A binder for this PD(D/E)XK endonuclease domain-containing protein from Pseudomonadota faced a mixed chemical problem. The site combined strands rich in hydrophobic side chains, which favor burial, with loops bearing arginine and aspartate, which need water or polar partners.

Target sequence: MLDGNVAPQTRDYFAEMYVAGVLADAGWDVYFPRRDRGFDMIVSRPAEGTTIVRPVQVKGKYATDGKTNKATYGYIGRLTAFHDDMILAIPYFTSDNLAAPTLIAWMPRSAISPHTKGWKCEPAKFMGGVPKPRPGFVHFFGTPGLSAFEAQVGISLL

The starting design, an 88-residue minibinder: SNVYPVKAGGKDYLVMLMPWPGGKDTIRVTHIILPKQEKSYMLVDVEVPKTSKPSDIVRQAIKENEDDPEIKEILEDALKVVEEVEAQ

The predicted pose of the binder on its target:
């Protein structure tokens, strides 16, 4: 496979749609913006006696991006919106050809920290083109990571 | 709960009041409006005093969106649901 010819906008849409599919398969209703503002999607699921609602941002990571092999790991750029109830979904891809991500991290707002020109969240890194969860972060991946969002975090109503 | 099931104009919605940090004596509140049949979302933002009740927040959002009939109808029905909850 010669160099990733897929435009960055196309990769971003694929990552978002893939994450939406995973959320839908896990029992979340997925809502997309009527116009570009705020979160990539908002998701809901029924819970006993209530409904859980979570804003979602998606940031794809790619083995071919070069940054994953340099000292400034974990930079996720600028996010369009933040909220304490949000999910930051980070699908990890081994190539620029649009294929299923090998890992998805489901990160809470509290795991996102400031960085020089934006924000940082690095639950995994690429080793030889393959994403590997960092020590202490394994619980953020897959079903255990997603299941942690079944309760509303930290913000009371007035 | 800050999530209210609302029926407006024969359609089903979830309306969530999502608070954000505001100024010193205020909070910002986003009404997340989820039309269940359309699988899309709309947001309506207001800034209100920190002491505001949920019904006060929805009333402010109605006032600021009187020029949008769809949003106004949804929020007016949301207000009824919010007020019923507050009366308990």
């Amino acid at each position: 496979m010669l160099d990733g010819n897929v435009a960055p906008q196309t990769r971003d849409y694929f990552a978002e749609m893939y994450v939406a599919g995973v959320l839908a398969d896990a029992g979340w209703d997925v809502y997309f913006p009527r116009r570009d503002r705020g979160f990539d999607m908002i998701v809901s699921r029924p819970a006993e006696g209530t409904t859980i609602v979570r804003p979602v941002q998606v940031k794809g990571k790619y083995a071919t991006d070069g940054k994953t092999n340099k000292a400034t790991y974990g930079y996720i750029g600028r996010l369009t919106a933040f909220h304490d109830d949000m999910i930051l979904a980070i699908p990890y891809f081994t190539s620029d050809n649009l294929a299923a991500p090998t890992l998805i991290a489901w990160m809470p707002r509290s795991a996102i920290s400031p960085h020089t020109k934006g924000w940082k969240c690095e639950p995994a890194k690429f080793m030889g083109g393959v994403p590997k969860p960092r020590p202490g972060f394994v619980h953020f991946f897959g079903t255990p990571g997603l299941s942690a969002f079944e309760a509303q975090v930290g913000i009371s109503l007035l | 709960s800050n999530v209210y099931p609302v029926k407006a104009g024969g359609k089903d919605y979830l309306v969530m009041l999502m608070p954000w940090p505001g100024g010193k004596d205020t909070i910002r509140v986003t009404h997340i409006i989820l039309p269940k049949q359309e699988k899309s979302y709309m947001l309506v933002d207001v800034e209100v005093p920190k002491t505001s009740k949920p019904s006060d927040i929805v009333r402010q959002a109605i006032k600021e969106n009187e020029d949008d009939p769809e949003i106004k109808e949804i929020l007016e029905d949301a207000l009824k649901v919010v007020e019923e909850v507050e009366a308990q």

All structures and binding outcomes here were computed predictions, not measurements. Every mutation was in the binder.

The first mutant was Y41→F + M42→Y. Binder Y41, in strand 4, paired its backbone with target F32 and R34, lay against Y31, P33, M41 and I42, and hydrogen-bonded to the F39 backbone. Binder M42 touched target R34. Predicted affinity fell sharply relative to the starting design, and no reliable pose emerged. Removing one hydroxyl and adding a bulky ring next door could each have contributed.

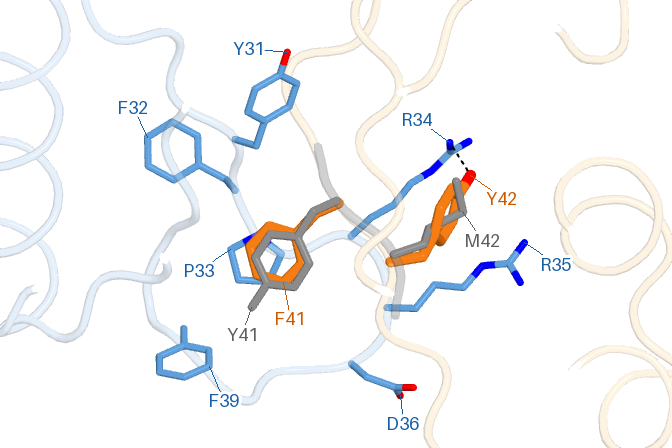
Y41→F + M42→Y near target Y31, F32, R34 and F39, with old side chains gray, new ones orange and target residues blue. Throughout, dashed lines are the polar contacts of just the one model drawn; the text follows the consensus of the predictions, so the two can differ.

L17→I + Y41→Q changed the same tyrosine and a strand 2 leucine that touched target L157. The pair badly hurt predicted binding, leaving the placement uncertain. Glutamine probably could not replace an aromatic ring among hydrophobic neighbors.

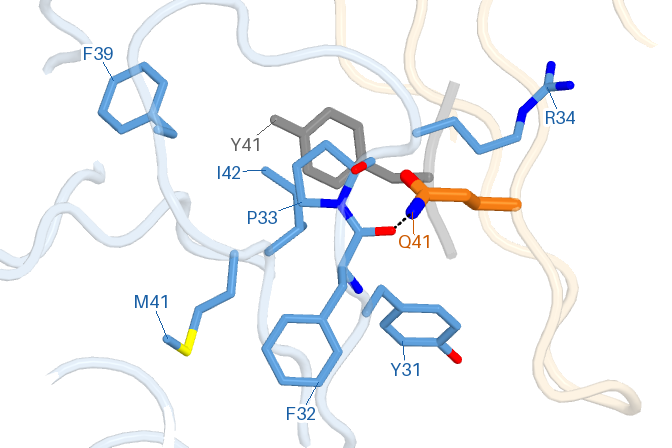
Y41→Q with target Y31, F32, M41 and I42.

In P19→F + E38→Y, the strand 2 proline had touched target I155 and formed a backbone hydrogen bond to H83, while the loop glutamate had paired with target R34. The result was much poorer predicted binding, without a dependable pose. Reshaping the strand or losing the salt bridge might explain it.

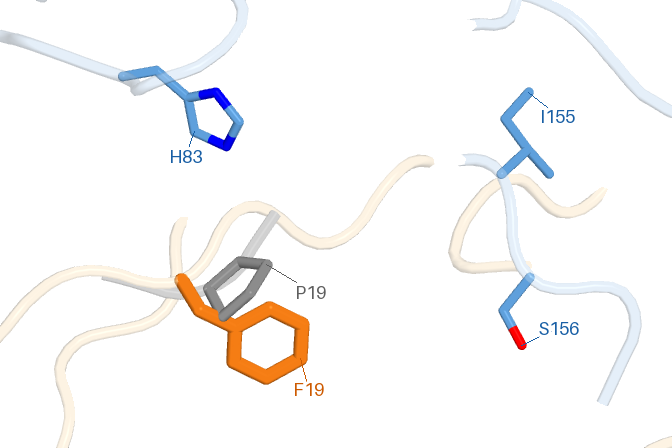
P19→F with target H83 and I155.

Y4→P + Y41→H replaced a strand 1 tyrosine with no steady target contact, along with the tyrosine beside target F32. Computed affinity dropped steeply, and the binder found no convincing position. Proline can disrupt a strand, and histidine is smaller and more polar than tyrosine, so both were suspects.

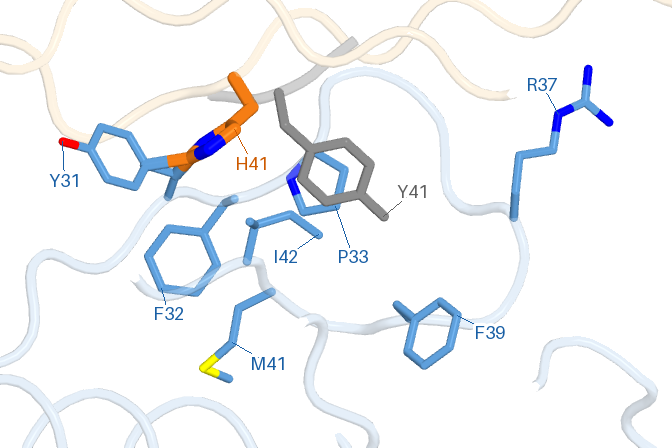
Y41→H with target Y31, F32, P33 and F39.

Next came L34→F + K39→N. The strand 3 leucine rested on target Y31, I42 and V53; the strand 4 lysine formed a salt bridge with target D29 and backbone pairing with F32. Modelled binding suffered greatly, and no pose was trustworthy. Phenylalanine may have fitted poorly, while asparagine offered no charge to the aspartate.

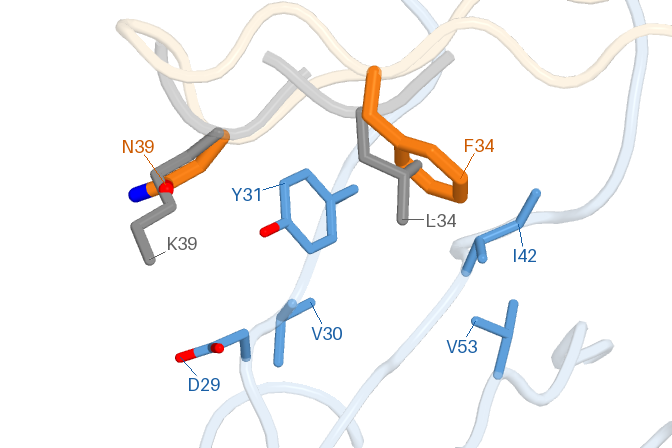
L34→F + K39→N with target D29, Y31, I42 and V53.

L34→Q + I57→V altered that leucine and a helix 1 residue without steady target contact. Predicted binding was far poorer, with the complex unresolved. An amide was plausibly a poor match for the leucine's hydrophobic patch.

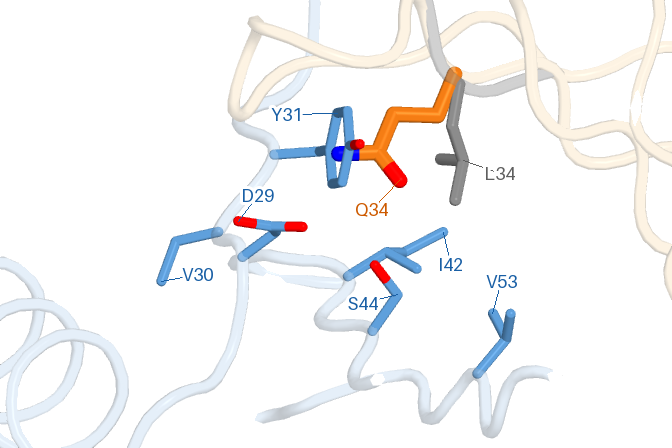
L34→Q, laid onto the earlier design's pose, with target Y31, I42 and V53.

E38→K + P54→A changed a partner of target R34 and a helix 1 proline that grazed target L158. Expected affinity decreased, and the pose was unreliable. Reversing the charge may have turned attraction to the arginine into repulsion.

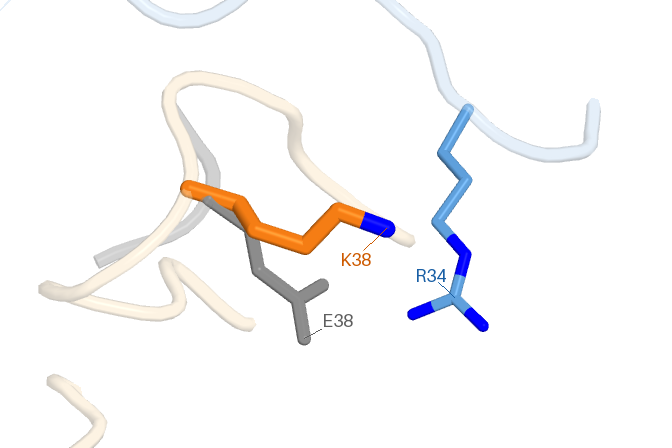
E38→K with target R34.

L34→H + E70→L replaced the leucine on target Y31, I42 and V53, and a helix 2 glutamate paired with target R34. This greatly harmed predicted binding and gave no credible pose. The mutant probably mismatched both surfaces, offering a polar ring to the hydrophobic patch and a hydrocarbon to the arginine.

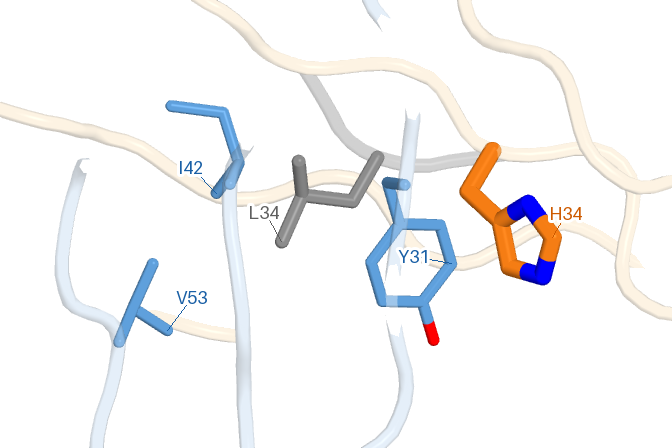
L34→H with target Y31, I42 and V53.

In P35→D + S40→T, the strand 3 proline had brushed target Y31 and R34, and the strand 4 serine had touched and hydrogen-bonded to R34. Predicted binding improved greatly, making this the best design so far and the parent of subsequent mutants. Binder D35 only grazed Y31, and T40 lay against R34 without the hydrogen bond, while binder M42 and E70 gained contacts with target R35. Threonine's preference for strands and the added negative charge near arginines may have helped, but their effects were not separated.

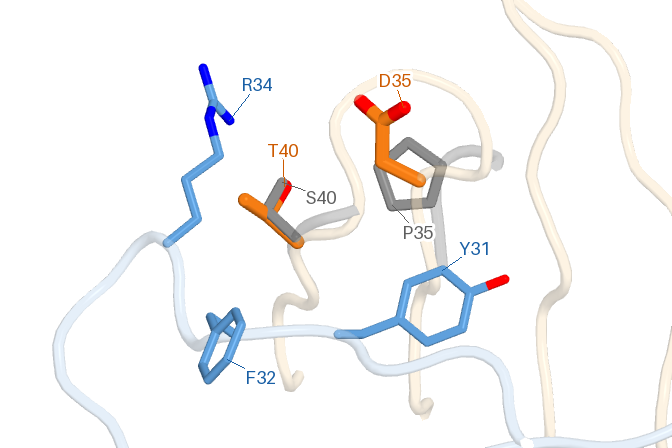
P35→D + S40→T with target Y31, F32 and R34.

T40→G + Y41→F changed the threonine on target R34 and the tyrosine bonded to the target F39 backbone. Computed affinity decreased relative to the best design so far. Binder F41 kept the packing and backbone pairing but lost the bond to F39, and G40 made only glancing contacts. The missing hydroxyl and a more flexible strand were both plausible costs.

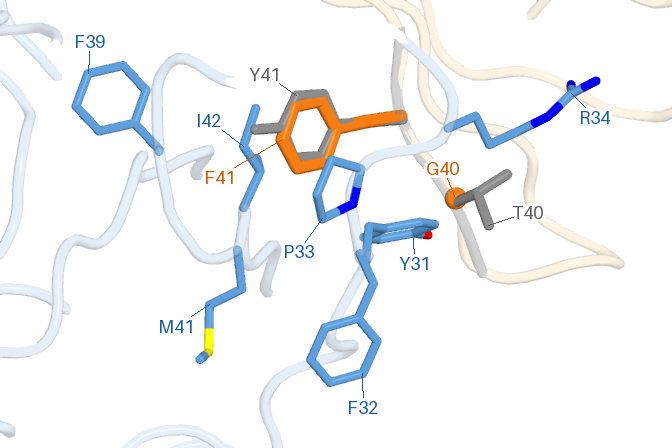
T40→G + Y41→F with target F32, R34 and F39.

W20→F + M42→V shrank a strand 2 tryptophan touching target F39, F82 and H83, and the methionine touching target R34 and R35. The change hurt predicted binding. Binder F20 retained only H83; V42 still touched both arginines, but binder E70 lost its bridge to R35. The smaller ring apparently could not span the aromatic cluster.

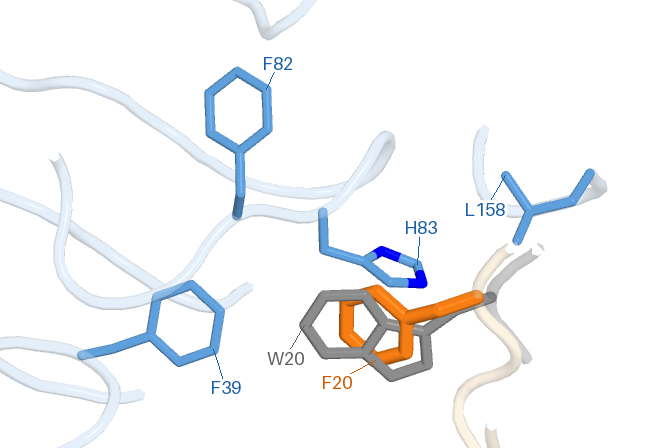
W20→F with target F39, F82 and H83.

L17→F + E70→Q changed the leucine on target L157 and the glutamate now bridging target R34 and R35. Predicted binding was much poorer. Binder F17 still touched L157, but Q70 made only a hydrogen bond to R34, and binder P19 lost its bond to target H83. Although binder D35 gained a bridge to R34, binder K11 also approached that arginine. Lost charge pairing and a disturbed strand 2 may both have mattered.

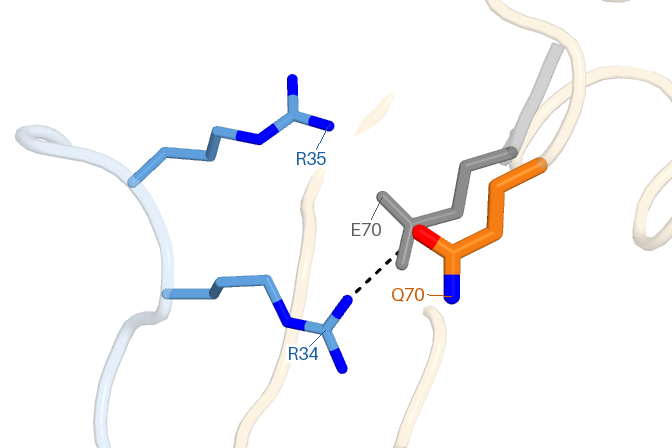
E70→Q with target R34 and R35.

Y4→F + E86→K, in strand 1 and helix 2, replaced residues with no steady target contact. Modelled affinity roughly matched the best design so far, which was retained. Binder F4 reached target L158 and binder N2 gained contacts with S156 and L157, while K86 stayed clear. Extra contacts at the target's tail seemed to add little.

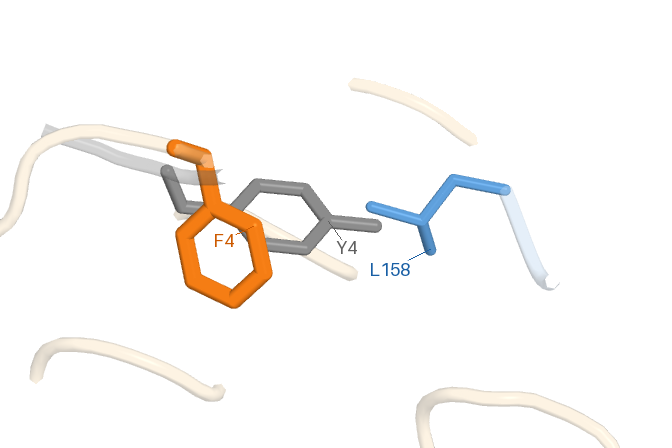
Y4→F with target L158.

L34→W + V85→M enlarged the leucine on target Y31, I42 and V53, and a helix 2 valine without steady target contact. Predicted binding suffered severely. Binder W34 kept those neighbors and M85 reached target L158, but binder K39 lost its bridge to target D29. The large ring may have displaced the nearby interface.

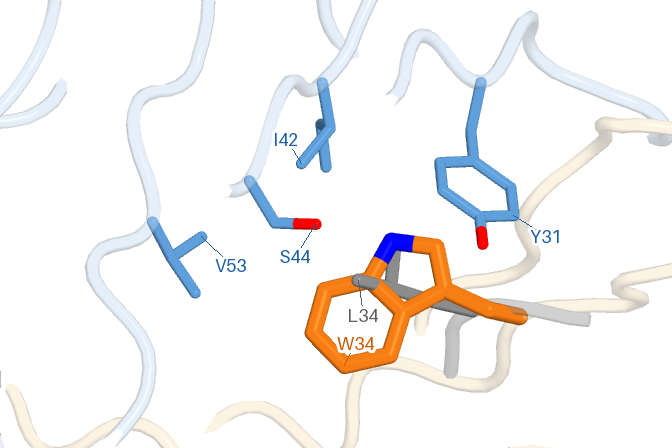
L34→W with target Y31, I42 and V53.

K39→V + M42→Y changed the lysine paired with target D29 and the methionine on target R34 and R35. Expected binding was far poorer. Binder V39 preserved the backbone pairing but not the salt bridge. Binder Y42 kept both arginine contacts and added a hydrogen bond to R34, which evidently did not rescue the mutant.

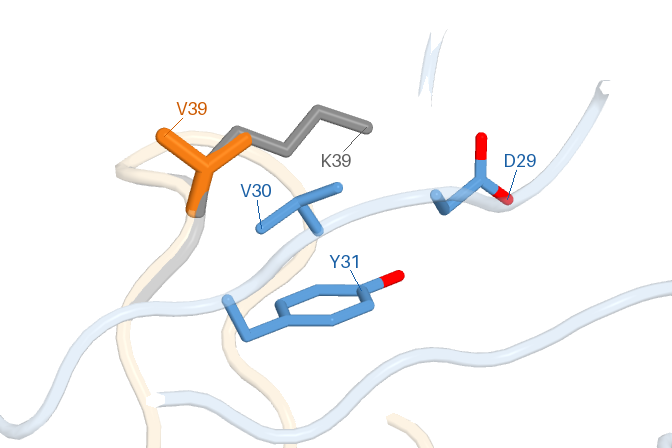
K39→V with target D29, V30 and Y31.

K36→V + T40→S replaced a loop lysine grazing target Y31 and the threonine on target R34. Predicted affinity fell steeply. Both new residues kept similar contacts, but binder L34 lost target V53, and binder D35 and K11 both approached R34. These shifts did not clearly explain so large a loss.

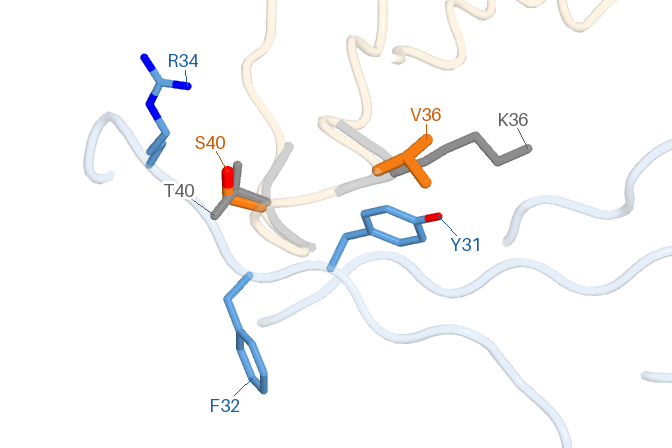
K36→V + T40→S with target Y31, F32 and R34.

M16→K + D67→N changed a strand 2 methionine resting on target V53 and a loop aspartate without steady target contact. The pair helped predicted binding and became the best design so far. Binder K16 still lay against V53, while adding a hydrogen bond to its backbone and a salt bridge to target D85. N67 made no steady contact, and binder I71 gained target R35. Lysine's hydrocarbon stem and charged tip seemed well suited here, although this mutation was not tested alone.

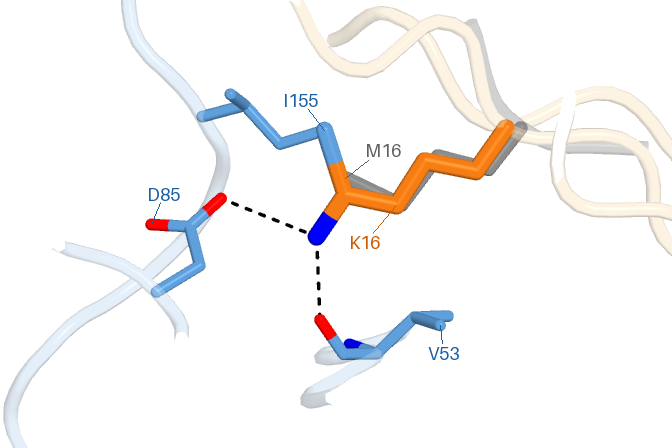
M16→K with target V53 and D85.

The best design overall carried M16→K + P35→D + S40→T + D67→N and was predicted to bind far better than the start, with a confidently modelled interface.

Final sequence: SNVYPVKAGGKDYLVKLMPWPGGKDTIRVTHIILDKQEKTYMLVDVEVPKTSKPSDIVRQAIKENENDPEIKEILEDALKVVEEVEAQ

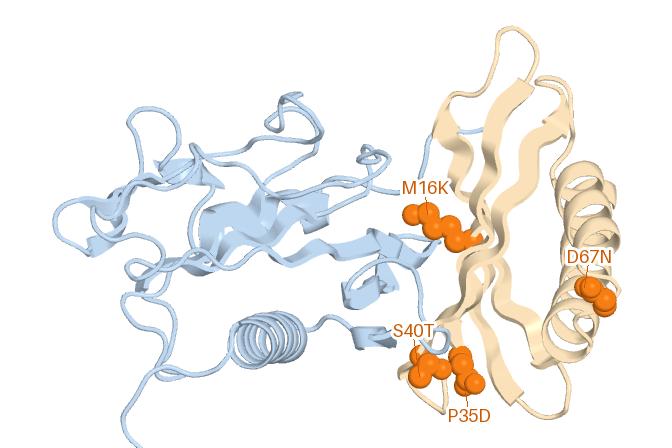
The final complex, with the target pale blue, the binder pale orange and side chains that differ from the start as orange spheres.

The predictions favored a binder strand paired with the backbone of target F32 and R34, carrying threonine at position 40 and tyrosine at 41, with aspartate nearby at 35. They favored a medium-sized aliphatic residue, L34, on target Y31, I42 and V53, and a broad ring, W20, against target F82 and H83. Around these, the preferred charges were complementary: binder E38 and E70 for the target's R34–R35 loop, K39 for target D29, and K16 for target D85.

Because mutations came in pairs, these preferences remained inferences. The models argued against polar or bulky replacements for binder L34, smaller side chains at 20 or 41, and removing or reversing the paired charges. Added contacts with the target's tail brought no clear predicted benefit.